Scientist: The target is a DUF739 family protein from Dialister: MRGKERPKFKYDYLRGFIRENFETLANYASFLGISPSTLNDRLNGNTSFTQDDIYKTANFALDRKLTAAEVDLLFFNF

The starting antibody Fv, numbered sequentially along each chain, is: VH: EVQLQQSGAELVRPGASVKLSCTASGFPILYKEVHWVKQRPEQGLEWIGRINTNDGDTRYAPKFQDKATITADTSSNTAYLQLSSLTSEDTAVYYCTRVKAYGSYYLYYWGQGTTLTVSS VL: DIQMTQTTSSLSASLGDRVTISCRASQDISNKLNWYQQKPDGTVKLLIYYASKLQSGVPSRFSGSGSGTDYSLTISNLEQEDIATYFCQQSDDDPATFGGGTKVEIK

All structures here are models, and every effect on binding is predicted from them rather than measured.

What does VH Tyr31Met + Lys32Gln + Gly103Ala do in the first round?

Colleague: It is predicted to be deleterious, so the starting design remains the incumbent. There, VH Tyr31 rests against target Phe31, Lys56 and Phe60. VH Lys32 forms a salt bridge with target Asp63 and hydrogen-bonds to the backbone of Phe60 and Leu62, while the VH Gly103 backbone bonds to target Asn27. The variant cannot be placed reliably, so the lost positive charge is only one possible cause.

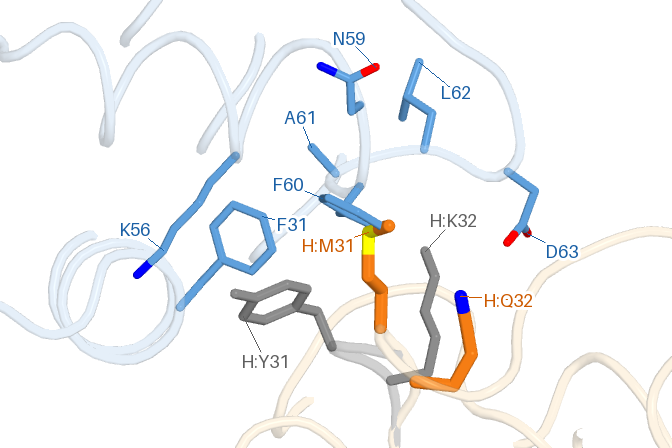
VH Tyr31Met + Lys32Gln laid onto the earlier pose near target Phe31, Phe60 and Asp63, with old side chains gray, new ones orange and target residues blue. Only one of the repeated predictions is pictured each time, with dashes for its possible hydrogen bonds; the text goes by what most predictions agree on, which may be fewer bonds.

Scientist: What about VH Ala101Asn + Tyr105Arg, both in CDR-H3?

Colleague: Computed binding goes up, and this becomes the incumbent. VH Ala101 simply lies against target Asn21; asparagine keeps that contact and uses its amide to add a hydrogen bond to the Asn21 backbone. VH position 105 has no stable partner before or after. Elsewhere, VL Tyr50 now meets target Glu23 and hydrogen-bonds to it. The added bonds plausibly help, though neither change is tested alone.

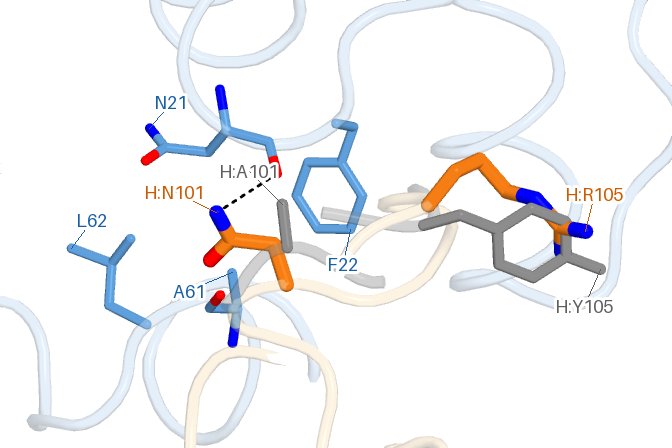
VH Ala101Asn + Tyr105Arg, with target Asn21 and Phe22.

Scientist: How does VH Phe27Lys + Tyr102Phe fare against that?

Colleague: The modelled interaction gets weaker. In the incumbent, VH Phe27 lies across target Asn59, Leu62, Asp63 and Arg64, and VH Tyr102 contacts target Phe22, Ser30 and Phe31, hydrogen-bonding to Ser30. Phenylalanine lacks the hydroxyl for such a bond, and lysine replaces a flat ring with a flexible charged chain. Either could hurt, but the variant's pose is uncertain.

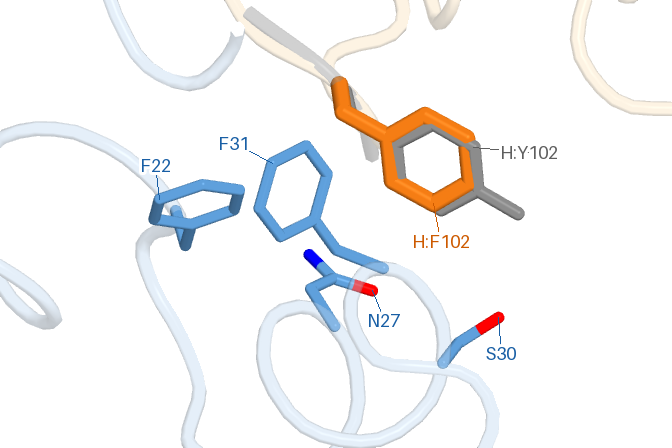
VH Tyr102Phe, with target Phe22, Ser30 and Phe31.

Scientist: And VH Phe27His + Lys32Arg, in CDR-H1?

Colleague: That pair is computed to be favorable and is carried forward. VH His27 keeps a ring against target Leu62, Asp63 and Arg64, and adds hydrogen bonds to their backbone and that of Asn59. VH Arg32 preserves the salt bridge to target Asp63 and extends backbone bonding from Phe60 to Ala61 and Leu62. This stretch of the target appears to suit side chains with nitrogen donors that can reach its main chain.

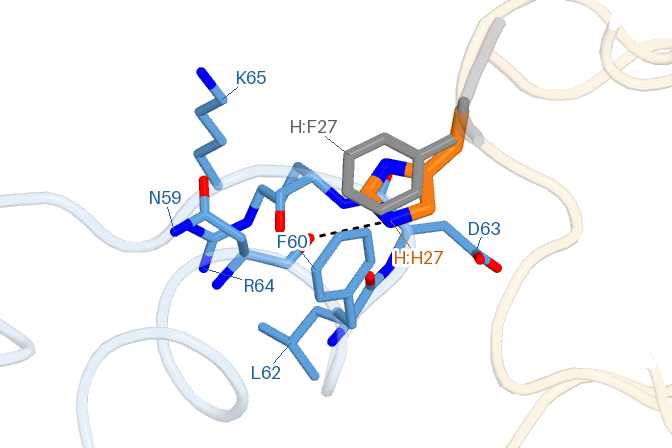
VH Phe27His, with target Asn59, Leu62, Asp63 and Arg64.

Scientist: What comes of VH Gly26Leu + Arg98Asn?

Colleague: It is expected to be a much weaker binder. VH Arg98 forms another salt bridge to target Asp63, which neutral asparagine cannot replace. VH Gly26 only grazes that aspartate, and leucine might crowd it or reshape CDR-H1. Without a dependable pose, both explanations are inferences.

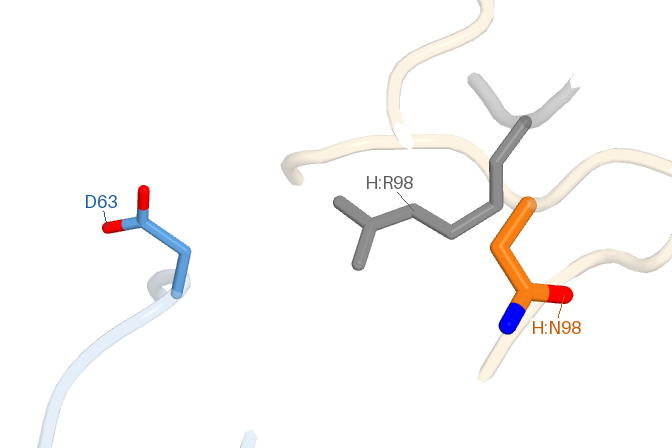
VH Arg98Asn, with target Asp63.

Scientist: The next round is VH Tyr31Glu + VL Tyr50Lys. What happens?

Colleague: Computed binding goes down sharply. VL Lys50 makes a salt bridge with target Glu23 in place of tyrosine's packing and hydrogen bond. VH Glu31 still touches target Phe31 and Phe60, but a carboxylate is probably costly beside those nonpolar rings. VH His27 also stops packing against target Leu62, and VH Arg32 loses its bond there.

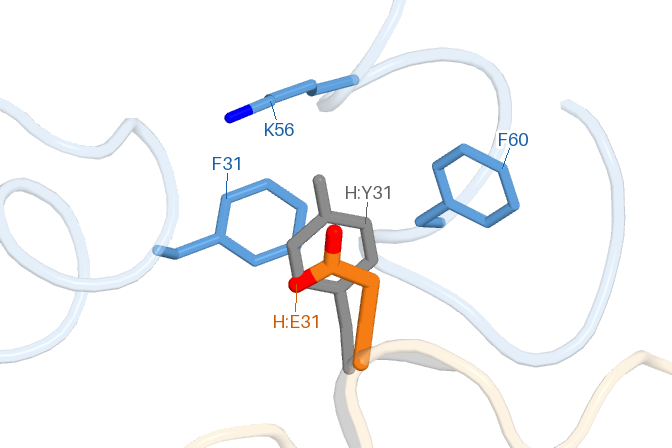
VH Tyr31Glu, with target Phe31, Lys56 and Phe60.

Scientist: What is the prediction for VH Tyr102Trp + Ser104Arg?

Colleague: It is predicted to be strongly deleterious. VH Trp102 keeps the aromatic contacts but trades the bond with target Ser30 for one to the Asn27 backbone. VH Arg104 forms a salt bridge with target Glu23, which serine hardly reached, and bonds to the Glu20 backbone. Meanwhile VL Tyr50 loses its hold on Glu23, so the new contacts may displace better ones.

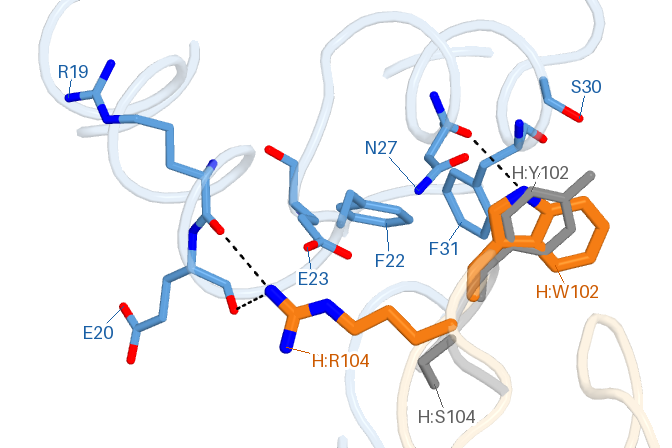
VH Tyr102Trp + Ser104Arg, with target Glu20, Phe22, Glu23, Asn27 and Ser30.

Scientist: And VH Arg32Lys + VH Asn54Tyr + VL Asp93Ser?

Colleague: The modelled interaction gets far weaker. VH Lys32 retains the bridge to target Asp63 but loses the backbone bonds to Ala61 and Leu62, suggesting that arginine's broad guanidinium offers more than charge. VH Tyr54 newly touches and bonds to target Gly33 without rescuing the set. VL position 93 has no lasting contact either way.

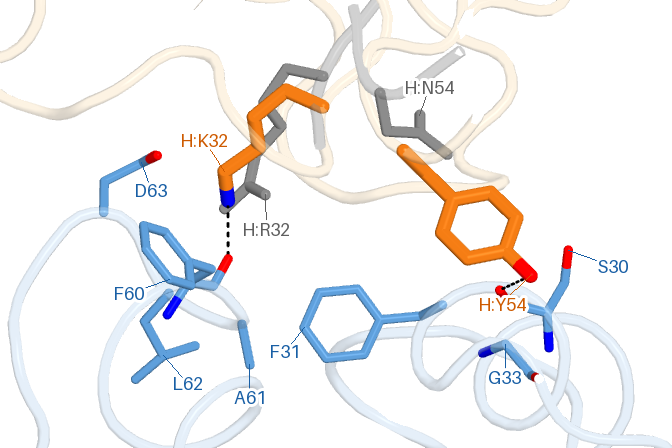
VH Arg32Lys + Asn54Tyr, with target Gly33, Ala61, Leu62 and Asp63.

Scientist: How about VH Gly103Gln + Tyr106Ile?

Colleague: That is computed to be highly unfavorable. Before and after, VH position 103 only brushes target Asn27, with glutamine also skimming Ser30, and VH position 106 only brushes target Glu23. These contacts explain little. The effect may be indirect, since VH His27 and Arg32 lose backbone bonds to target Arg64 and Ala61, respectively.

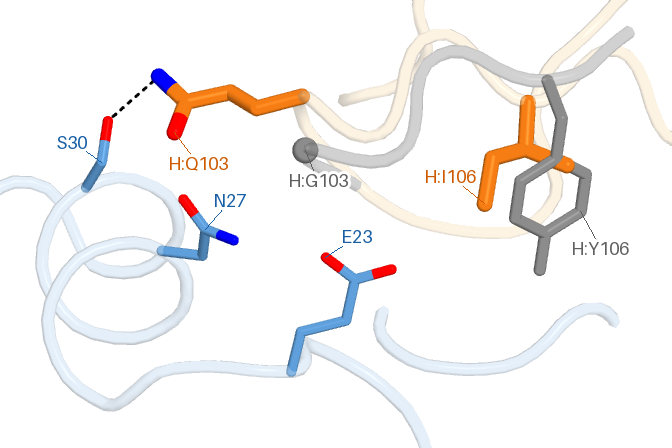
VH Gly103Gln + Tyr106Ile, with target Glu23, Asn27 and Ser30.

Scientist: What does VH Tyr102Phe + Gly103Asp give?

Colleague: A large fall in computed binding, with no trustworthy pose. VH Tyr102 again gives up the hydroxyl that can bond to target Ser30. VH Gly103 scarcely meets target Asn27, but glycine allows backbone angles that other residues resist, and that may help position the neighbouring ring.

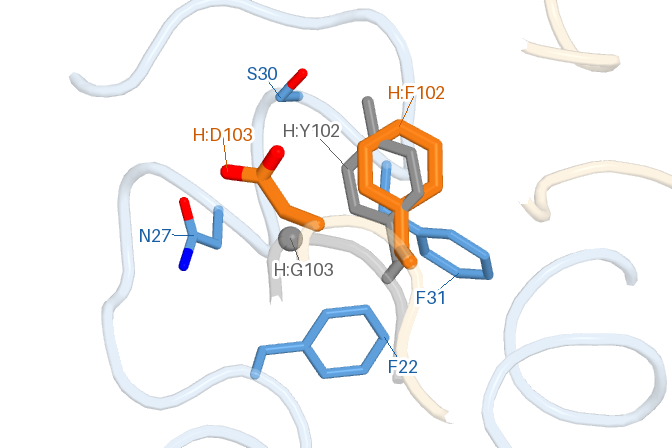
VH Tyr102Phe + Gly103Asp, with target Phe22, Asn27, Ser30 and Phe31.

Scientist: And VH Tyr31Val by itself?

Colleague: It is predicted to be about neutral, and the incumbent keeps its tyrosine. Valine still contacts target Phe60 but no longer reaches Phe31, and VH His27 and Leu30 shed some contacts too. A large aromatic ring therefore seems dispensable here.

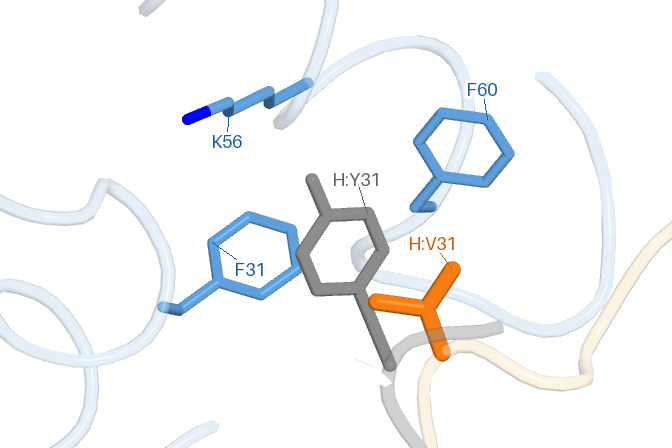
VH Tyr31Val, with target Phe31 and Phe60.

Scientist: What follows from VH Pro28His + Tyr102Arg?

Colleague: The variant is expected to bind much more weakly. VH Pro28 sits against target Phe60, and VH Tyr102 against target Phe22, Asn27, Ser30 and Phe31. Arginine may fit that partly aromatic surface poorly, and removing proline may loosen CDR-H1, but the new arrangement is unresolved.

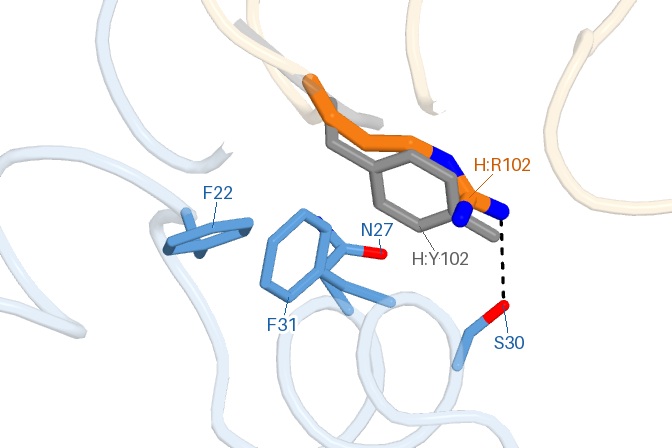
VH Tyr102Arg, with target Phe22, Ser30 and Phe31.

Scientist: And VH His27Ser + Gly103Pro?

Colleague: Computed binding drops steeply, and the variant has no reliable placement. Serine is probably too short to reproduce the bonds from VH His27 to the target backbone around Leu62. Proline would also constrain CDR-H3 where flexible VH Gly103 passes target Asn27.

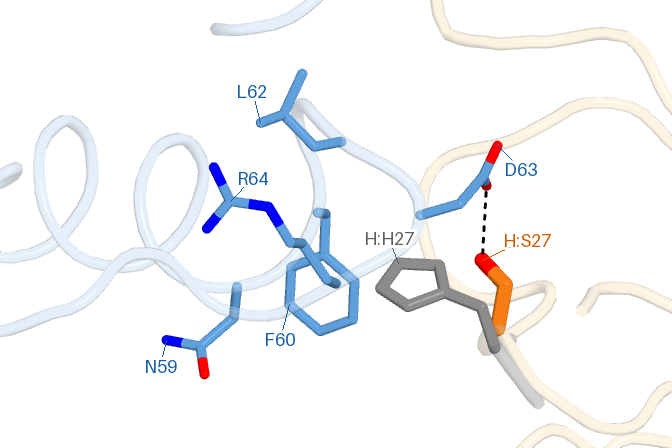
VH His27Ser, with target Asn59, Leu62, Asp63 and Arg64.

Scientist: How does VH Tyr31Ile + Ser104Asn compare?

Colleague: It is computed to be very unfavorable. In the incumbent, VH Tyr31 meets target Phe31 and Phe60, and VH Ser104 just reaches target Glu23; the new contacts are uncertain. Since valine is tolerated at VH position 31, losing the ring is unlikely to be the whole cause. Isoleucine's shape, the asparagine or their combination could be responsible.

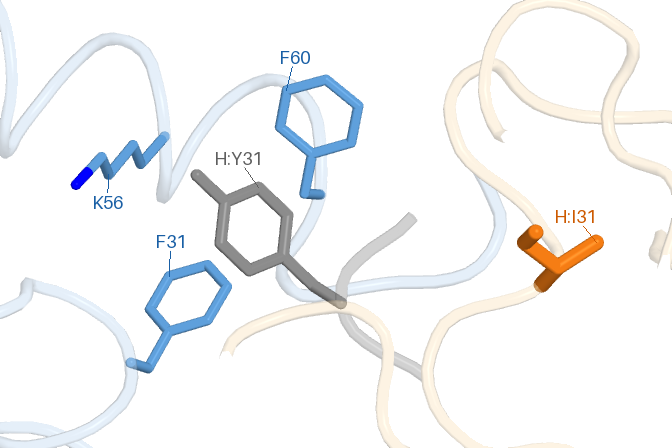
VH Tyr31Ile laid onto the earlier pose, with target Phe31, Lys56 and Phe60.

Scientist: What about VH Asn52Met, in CDR-H2?

Colleague: The modelled interaction gets stronger, making this the incumbent. Neither residue holds a stable contact with the target, and the only contact difference is that VH His27 stops packing against target Leu62. The gain belongs to this change, but the contacts do not explain it.

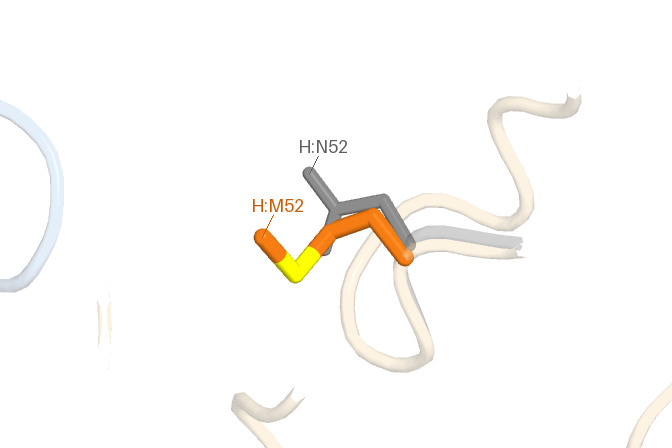
VH Asn52Met, with no target residue close enough to draw.

Scientist: And VH Val99Asn + VL Asp93Ser + VL Pro95Thr?

Colleague: The set is predicted to be beneficial, and all three changes are kept. None of these positions steadily engages the target, before or after. VH Asn101 regains its backbone bond to target Asn21, while VH Arg32 loses the one to target Ala61, so the loops may settle differently. VL Asp93Ser also appears in an earlier losing set, and no single change can take the credit.

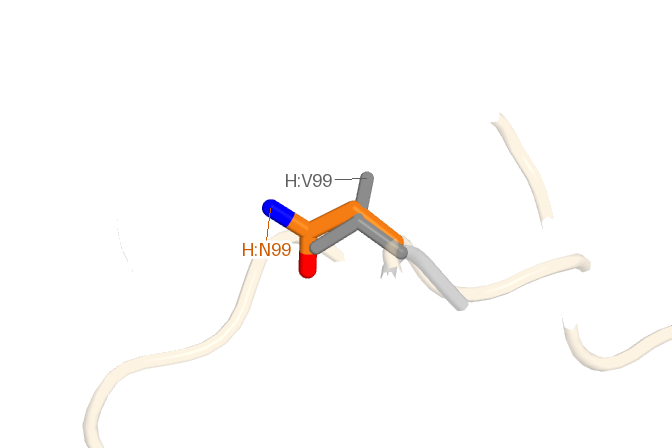
VH Val99Asn, with no target residue near enough to show.

Scientist: What does VH Arg32Ile + Tyr106Asn do?

Colleague: Computed binding goes far down, so the incumbent stands. VH Ile32 loses the salt bridge to target Asp63 and the backbone bonds to Phe60 and Leu62, and VH Asn106 loses a faint contact with target Glu23. VH Val2 and Arg98 also let go of Asp63, and VH Asn101 stops packing against target Asn21. VH Arg32 may therefore help hold its neighbours in place.

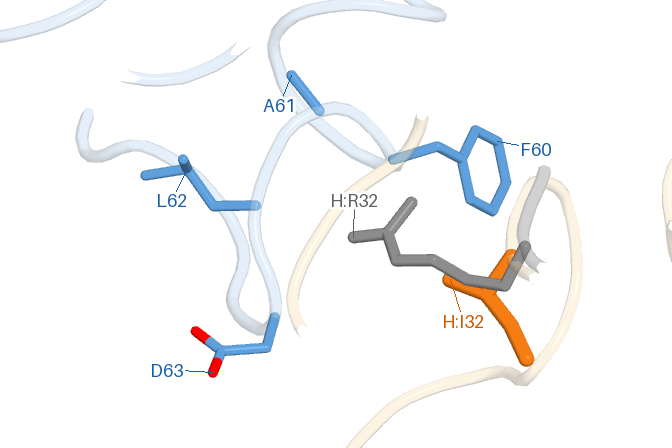
VH Arg32Ile, with target Phe60, Leu62 and Asp63.

Scientist: Which design is best overall?

Colleague: The one carrying VH Phe27His + Lys32Arg + Asn52Met + Val99Asn + Ala101Asn + Tyr105Arg and VL Asp93Ser + Pro95Thr. It is expected to be a far stronger binder than the start, and its interface is modelled with confidence. Its sequence is: VH: EVQLQQSGAELVRPGASVKLSCTASGHPILYREVHWVKQRPEQGLEWIGRIMTNDGDTRYAPKFQDKATITADTSSNTAYLQLSSLTSEDTAVYYCTRNKNYGSRYLYYWGQGTTLTVSS VL: DIQMTQTTSSLSASLGDRVTISCRASQDISNKLNWYQQKPDGTVKLLIYYASKLQSGVPSRFSGSGSGTDYSLTISNLEQEDIATYFCQQSDSDTATFGGGTKVEIK

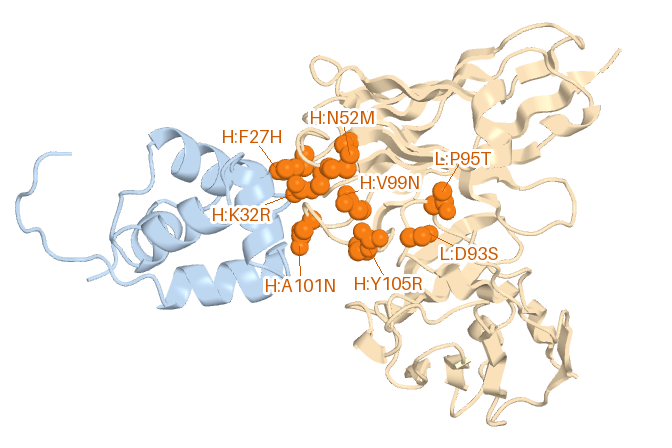
The whole final complex, with the target pale blue, the binder pale orange and side chains that differ from the start as orange spheres.

Scientist: So what does this target want from a binder?

Colleague: The predictions favor positive charge around target Asp63, supplied by VH Arg32, Arg98 and Lys100, with VH Tyr109 adding a hydrogen bond. They also favor side chains that bond to the target's backbone: VH His27 and Arg32 along the stretch from Asn59 to Leu62, and VH Asn101 at Asn21.

Target Phe60 is covered by nonpolar surfaces from VH Pro28, Leu30 and Tyr31, where valine also serves. Tyrosine, which offers both a ring and a hydroxyl, appears to suit VH position 102, against target Phe22, Ser30 and Phe31, and VL position 50, against target Glu23. Positions without direct contact can matter too, as VH Met52 shows.

The predictions argue against removing the arginines at VH positions 32 and 98, replacing VH Tyr102 or Gly103, putting an acid at VH position 31, or trading the VL Tyr50 contact for a salt bridge. Each of those warnings comes from combined changes, so the blame on any one residue remains an inference.